The target is a helix-turn-helix transcriptional regulator from Bacillales, possibly just one domain of it.

Target sequence: MTTTDGEFLTLEEAAEQLGVSKSTLNTYIKQGLETVNISSQPQISKHTIELLKNPVECIRMQINFQEQYLRNQSPEERLSEINEKLSELQIKYNSSSFDEAFKDFNGDSMEDPYDYYLWRDLEEEKEEFDNRHY

Starting minibinder: SSSSRRRRRNRALSAAYKQILLDYAKKKLKEHPEEFSEEEIKELKKLVDELEKVSDEKVDRAIEIMKKIADILQ

Predicted complex (target, then binder):
Amino acid sequence: MTTTDGEFLTLEEAAEQLGVSKSTLNTYIKQGLETVNISSQPQISKHTIELLKNPVECIRMQINFQEQYLRNQSPEERLSEINEKLSELQIKYNSSSFDEAFKDFNGDSMEDPYDYYLWRDLEEEKEEFDNRHY
Amino acid sequence: SSSSRRRRRNRALSAAYKQILLDYAKKKLKEHPEEFSEEEIKELKKLVDELEKVSDEKVDRAIEIMKKIADILQ
């Protein structure tokens, strides 16, 4: 928040500017959209609402932030994160092995394949670390 | 590992942006379908459906789908 641009919008004003219902805006707040109490009322910074009016641009900014985060991450930090994510998957599927975990899945059923590709990609990235002998 | 605190913060931001993009895409499909080719409408509907089904903890997958949606909405 900057004091020079420092107008805040009530939830009603913010919802109108985003083109959504107040109920939908409350869902966004529950999911992490920040508010500030002003005069005992929750309000949202005008700057935040201007960013959110163009969701395409917001997504591009979020992607750029993610890329900068990954670029600045040390190899040791990345490997630790990979192992943490693999451990979470191993617990979820009660298996230390990718092949074992997904032999129990009925691949012909309607299932979200996200964990399959995530686990595969993490194993491939971990293998790259092993091949580079860090 | 101490890196999980940064991931938690990013997950919260991604969840709100995910829902906002979903609502925007659905509104465009309903109110302005003429802005898209038949192929783009089919792909956008598929991506919206996929994004709705991805859990909030799967941030990387959500961002991948959101990227594809944003490319079509350009």

Every structure and effect described here is a computed prediction, not a measurement.

## Mutant 1: Leu21Met

It would seem that Leu21Met leaves predicted affinity about where it was. Leu21, in the binder's first helix, packs against target Ile59, and methionine does the same, plausibly because both are hydrophobic and similar in size. The pose shifts, trading some contacts elsewhere for others. The starting design remains the incumbent, meaning the best so far.

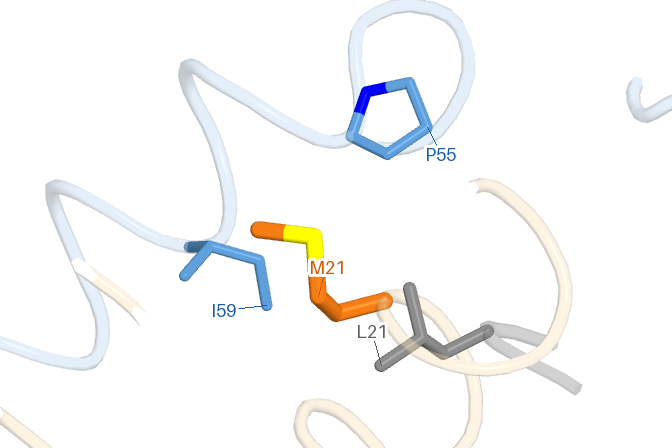
Leu21Met beside target Pro55 and Ile59, with the old side chain in gray, the new one in orange and target residues in blue. Each close-up shows one of several predicted models, with close polar atoms joined by dashes; a bond that most other predictions lack is treated as absent in the text.

## Mutant 2: Arg7Asn and Asp23Glu

The Arg7Asn/Asp23Glu mutant is assessed next, and its predicted binding is weaker than the incumbent's. In helix 1, Arg7 sits near the like-charged target Lys85, while Asp23 hydrogen-bonds to target Tyr28. Removing a repulsion sounds helpful, but lengthening the acid could upset that hydrogen bond. The mutant has no reliable pose, and neither mutation can be blamed individually. Both are dropped.

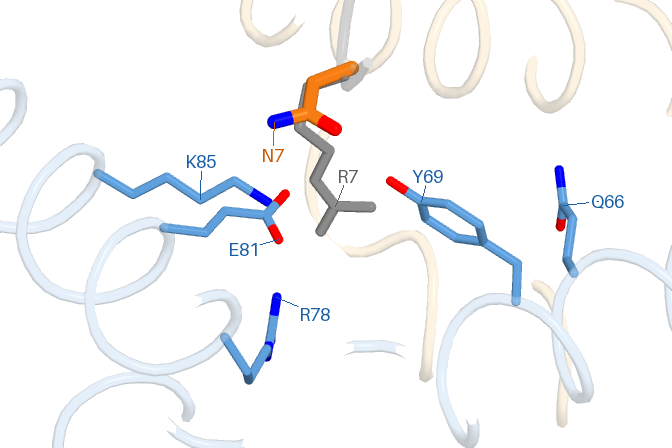
Arg7Asn with target Gln66, Tyr69, Arg78, Glu81 and Lys85.

## Mutant 3: Lys58Asn and Arg61Tyr

The predicted interface with Lys58Asn and Arg61Tyr is likely on par with the incumbent's. Binder loop residue Lys58 forms a salt bridge with target Asp112 but also lies near target Lys92. Asparagine gives up both the attraction and the repulsion, and rests against target Tyr114. Arg61, in helix 3, had touched that ring, whereas Tyr61 finds no lasting partner. These changes may cancel in the shifted pose, and neither is kept.

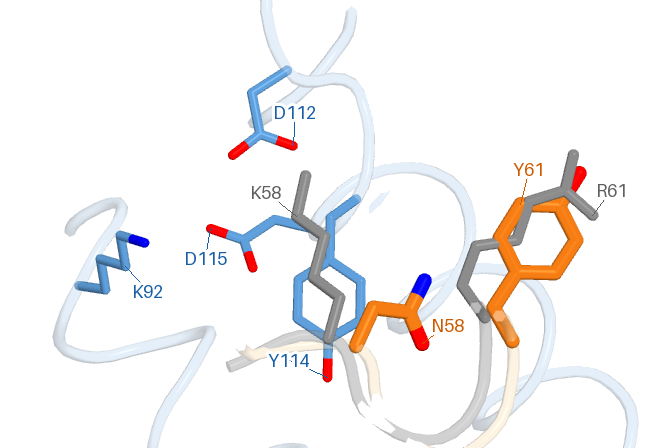
Lys58Asn and Arg61Tyr with target Lys92, Asp112, Tyr114 and Asp115.

## Mutant 4: Tyr24His

With Tyr24His, the complex is predicted to form more readily. Tyr24, in helix 1, only packs against target Pro55. Histidine keeps that contact, adds one with target Lys53 and hydrogen-bonds to the backbone of target Leu52. Its smaller ring probably puts a polar nitrogen where the backbone can use it. As the pose adjusts, binder Ala70 reaches target Ile59, while binder Leu73 and Gln74 lose contacts. This becomes the incumbent.

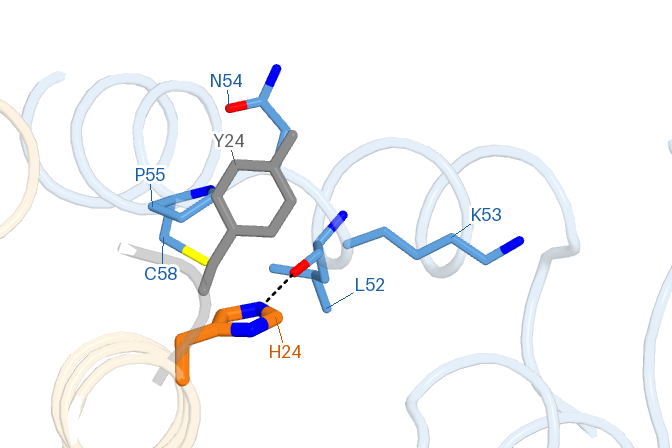
Tyr24His with target Leu52, Lys53, Asn54, Pro55 and Cys58.

## Mutant 5: Glu64Phe

Relative to the incumbent, Glu64Phe is predicted to bind far worse. Glu64, in helix 3, has no consistent target contact, and phenylalanine gains one with target Tyr114. However, binder Gln19 loses target Gln31, and binder Ala70 loses target Ile59. The new aromatic pairing may come at the expense of fit elsewhere, so Glu64 stays.

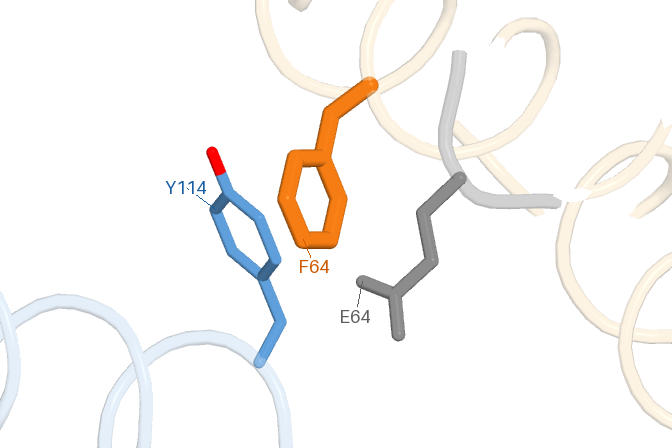
Glu64Phe next to target Tyr114.

## Mutant 6: Glu57Asp

Glu57Asp appears to lower predicted affinity. Neither acid holds a steady target contact from this binder loop position. In the altered pose, binder Arg7 hydrogen-bonds to target Tyr69 and binder Ala16 makes a backbone hydrogen bond with target Gln31, while Ala70 again leaves Ile59. The contacts offer no clear explanation, and the mutation is discarded.

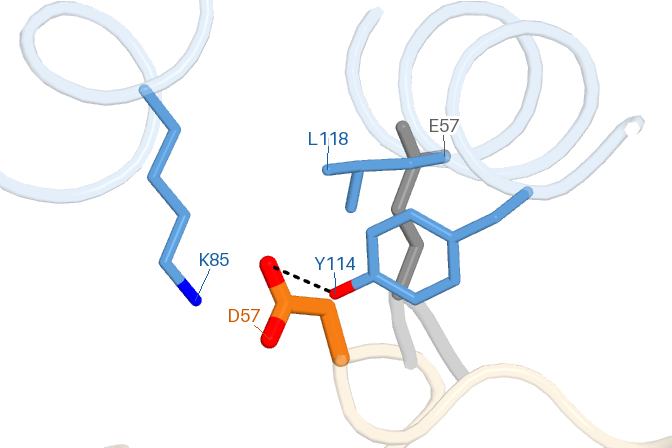
Glu57Asp near target Lys85, Tyr114 and Leu118, with the old binder laid onto the new pose.

## Mutant 7: Arg9His

For the Arg9His mutant, computed binding is weaker than the incumbent's. Neither side chain engages the target consistently from this spot in helix 1. The binder shifts and gains contacts, including a salt bridge from its Lys67 to target Glu67, but its Ile63 and Ala70 lose target Gln62 and Ile59. The cost seems indirect, and Arg9 is retained.

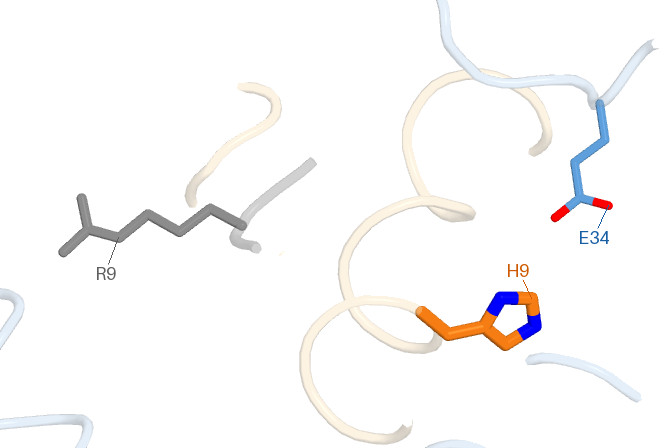
Arg9His near target Glu34, with the old binder laid onto the new pose.

## Mutant 8: Glu57Arg and Arg61Leu

The predicted interface with Glu57Arg and Arg61Leu is likely much worse than the incumbent's. Arg57 reverses the charge at this loop position yet only grazes target Tyr114 and Asp121. Leu61 loses arginine's contact with Tyr114, and binder Ile63 and Ala70 lose their partners as the pose moves. Mutant 3 tolerated losing Arg61, which casts some suspicion on the charge reversal, but the two effects cannot be separated. Neither mutation is kept.

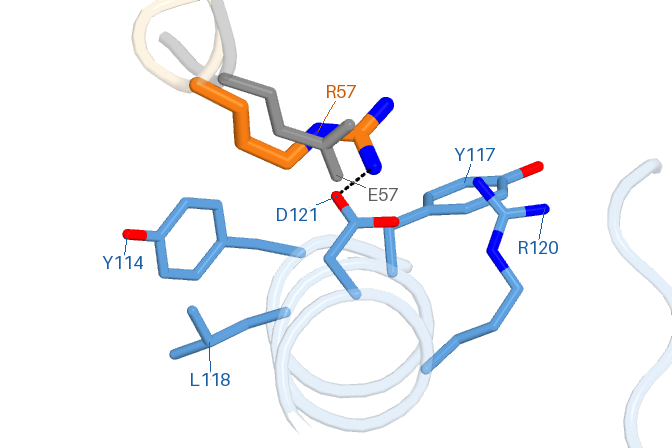
Glu57Arg near target Tyr114, Tyr117, Arg120 and Asp121, with the old binder laid onto the new pose.

## Mutant 9: Ala12Ser

With Ala12Ser, the complex is predicted to form much less readily. Ala12, in helix 1, sets its methyl group against target Tyr69, and serine loses that contact. A hydroxyl may suit this nonpolar spot poorly, and serine also favors helices less than alanine does. The binder repositions and picks up other contacts, but its Ile63, Ala70 and Gln74 lose theirs with target Gln62, Ile59 and Val56. Alanine stays.

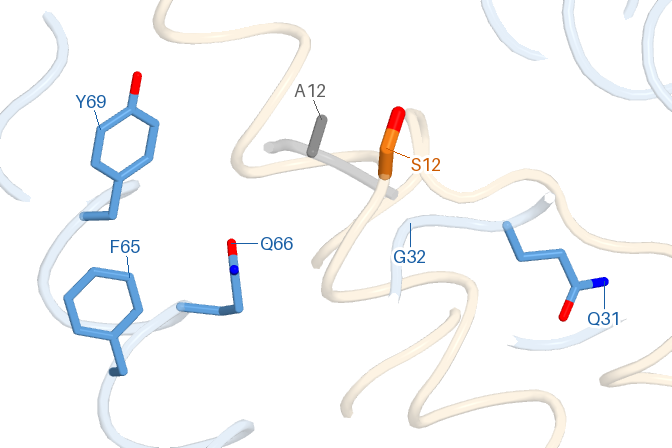
Ala12Ser with target Gln31, Gly32, Phe65, Gln66 and Tyr69.

## Mutant 10: Tyr17Leu

Compared with the incumbent, Tyr17Leu is expected to bind far worse. From helix 1, Tyr17 reaches target Leu52 and Met61, whereas leucine settles against target Cys58 and Ile59. The pose changes, and the same Ile63, Ala70 and Gln74 contacts disappear. Hydrophobicity alone seems insufficient here, and the ring's size and reach probably matter. Tyrosine stays.

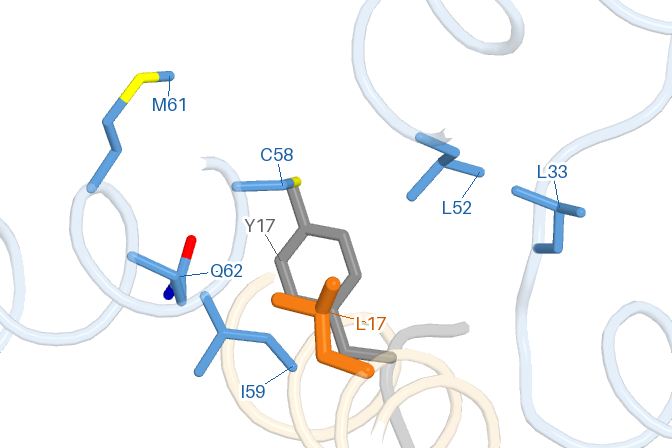
Tyr17Leu among target Leu52, Cys58, Ile59, Met61 and Gln62.

## Mutant 11: Ile20Trp and Glu57Tyr

It would seem that Ile20Trp with Glu57Tyr leaves predicted affinity far lower. Ile20, in helix 1, nestles among target Tyr28, Leu52 and Cys58, while Glu57 has no regular partner. No dependable pose emerges for the mutant. Tryptophan may be too bulky for that hydrophobic site, but the other substitutions at position 57 also came with losses, so either mutation could be responsible. Both are dropped.

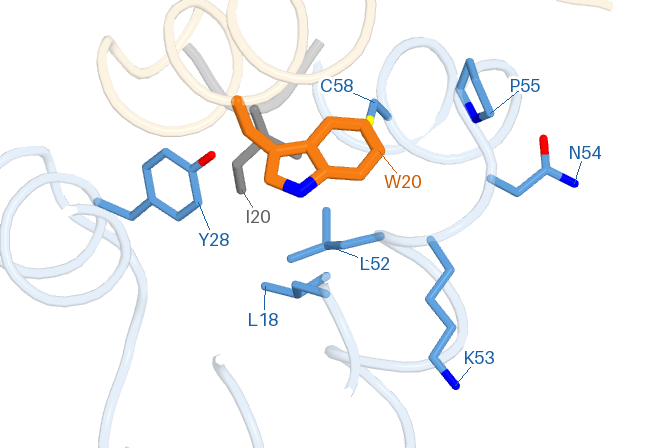
Ile20Trp near target Tyr28, Leu52, Pro55 and Cys58, with the mutant laid onto the earlier design's pose.

## Mutant 12: Ala15Arg and Ala70Leu

For the Ala15Arg/Ala70Leu mutant, predicted binding is stronger than the incumbent's. In helix 1, Arg15 touches target Gln31 just as alanine did. In helix 3, Ala70 touched target Pro55 and Ile59, while leucine spreads across target Val56, Ile59 and Arg60, with a backbone hydrogen bond to Arg60. The pose shifts, and binder Lys67 pairs with target Glu67. A larger hydrophobic side chain may secure a contact that alanine kept losing, though no mutant isolates its contribution. Both mutations join Tyr24His in the new incumbent.

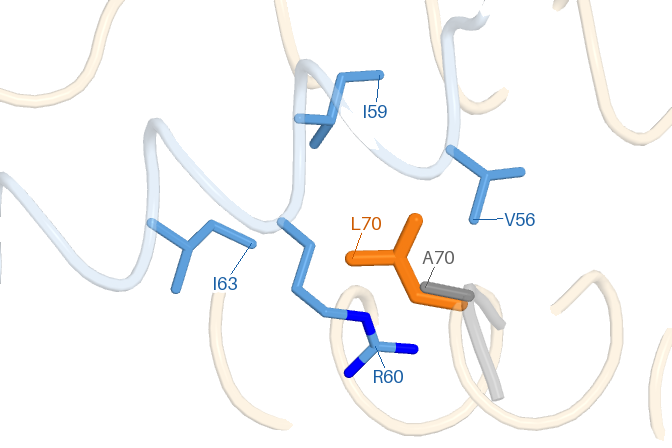
Ala70Leu with target Val56, Ile59, Arg60 and Ile63, with the old binder laid onto the new pose.

## Mutant 13: Arg7Lys and Tyr17Asp

The predicted interface with Arg7Lys and Tyr17Asp is likely far worse than the incumbent's. Arg7 has no stable contact at this stage, and lysine preserves its charge. Tyr17 now lies against target Leu52, Ile59 and Gln62, a largely nonpolar surface that should suit a short acid poorly. The mutant's pose is too uncertain to read. Given Tyr17Leu, losing the ring is the likelier cause, although Arg7Lys is untested alone. The incumbent stands.

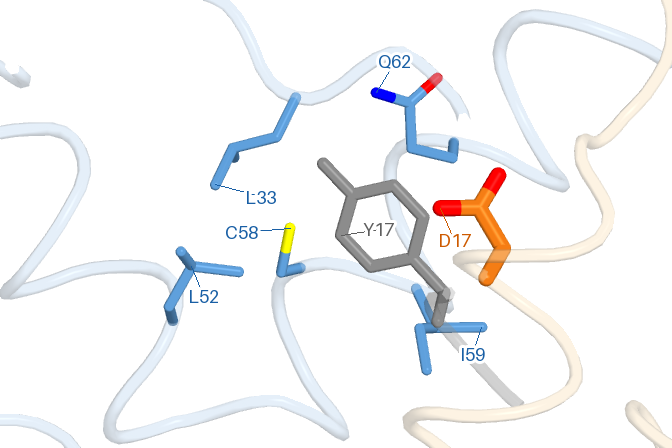
Tyr17Asp with target Leu33, Leu52, Cys58, Ile59 and Gln62.

## Mutant 14: Ser4Ala

With Ser4Ala, the complex is predicted to form about as readily. This position is near the start of helix 1, and neither serine nor alanine stays in touch with the target. The pose moves, but there is apparently little here to gain or lose. Serine is kept.

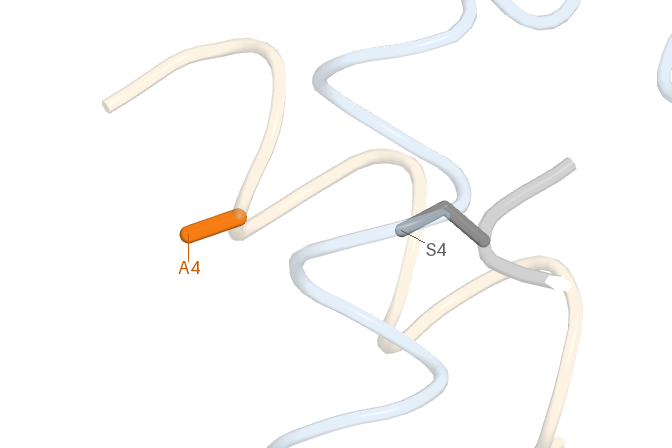
Ser4Ala, with the old binder laid onto the new pose and no target residue close enough to draw.

## Mutant 15: Arg9Tyr

Relative to the incumbent, Arg9Tyr is predicted to bind better. Where arginine had no steady partner, tyrosine packs against target Gln66, Tyr69 and Leu70 and hydrogen-bonds to target Glu81. A broad ring tipped with a hydroxyl can serve both purposes, and the shorter histidine tried on an earlier incumbent may have lacked the reach.

The shifted pose also brings binder Ser4 to target Glu124 and binder Arg5 to target Leu70, while binder Ala16 and Gln19 release target Gln31. This becomes the incumbent.

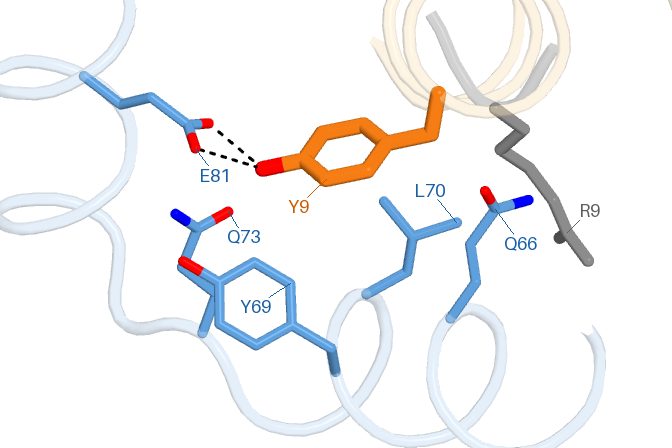
Arg9Tyr with target Gln66, Tyr69, Leu70, Gln73 and Glu81.

## Mutant 16: Asn10Arg

Asn10Arg appears to leave predicted affinity lower. Asn10, in helix 1, hydrogen-bonds to target Gln66, whereas arginine merely rests against it. The binder shifts, gaining contacts through Arg6 and Ala16 but losing those just made by Ser4 and Arg5. The short amide probably helps hold this end of the helix in place, and it stays.

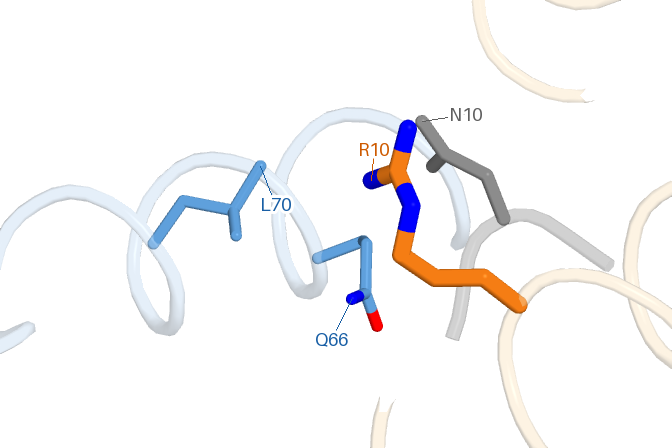
Asn10Arg beside target Gln66 and Leu70.

## What the target wants

The best design is mutant 15, carrying Arg9Tyr, Ala15Arg, Tyr24His and Ala70Leu. It is predicted to bind far better than the start, with a confidently modelled interface.

Final sequence: SSSSRRRRYNRALSRAYKQILLDHAKKKLKEHPEEFSEEEIKELKKLVDELEKVSDEKVDRAIEIMKKILDILQ

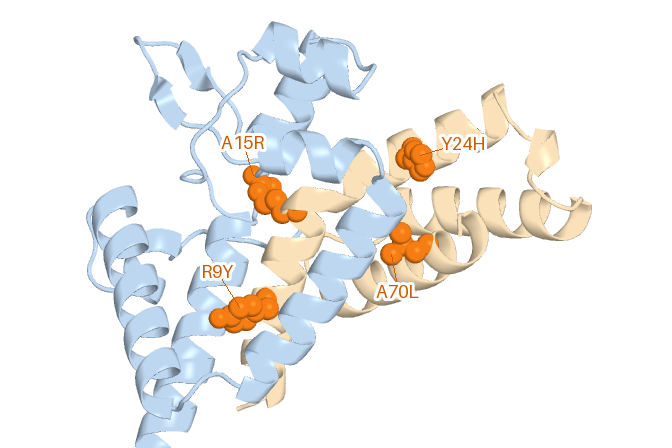
The whole final complex, with the target in pale blue, the binder in pale orange and side chains that differ from the start as orange spheres.

The predictions favor a binder whose first helix carries most of the interface. Position 9 suits a tyrosine that packs and reaches target Glu81, and position 10 a short amide for target Gln66. Keep alanine at 12 and a large aromatic at 17, which ends up against target Ile59 and Gln62. Ile20 and Leu21 cover target Tyr28, Leu52 and Ile59, with methionine tolerated at 21. Asp23 hydrogen-bonds to Tyr28. Histidine is preferred to tyrosine at 24, although only its Pro55 contact persists in the final model.

In helix 3, the favored design places leucine at 70 on target Val56, Ile59 and Arg60. Charge pairs complete the modelled interface, though their individual contributions are untested. Binder Arg7, Arg8, Arg11 and Arg15 meet target acids, including Glu81, Asp112, Asp121, Glu124 and Glu125. Binder Glu57, Lys67 and Asp71 pair with target Arg120, Glu67 and Arg60, respectively.

The predictions argue against histidine at 9, arginine at 10, serine at 12, smaller side chains at 17 and phenylalanine at 64. Glu57 is also best left alone, since every mutant that replaced it fared worse, even when it had no steady contact.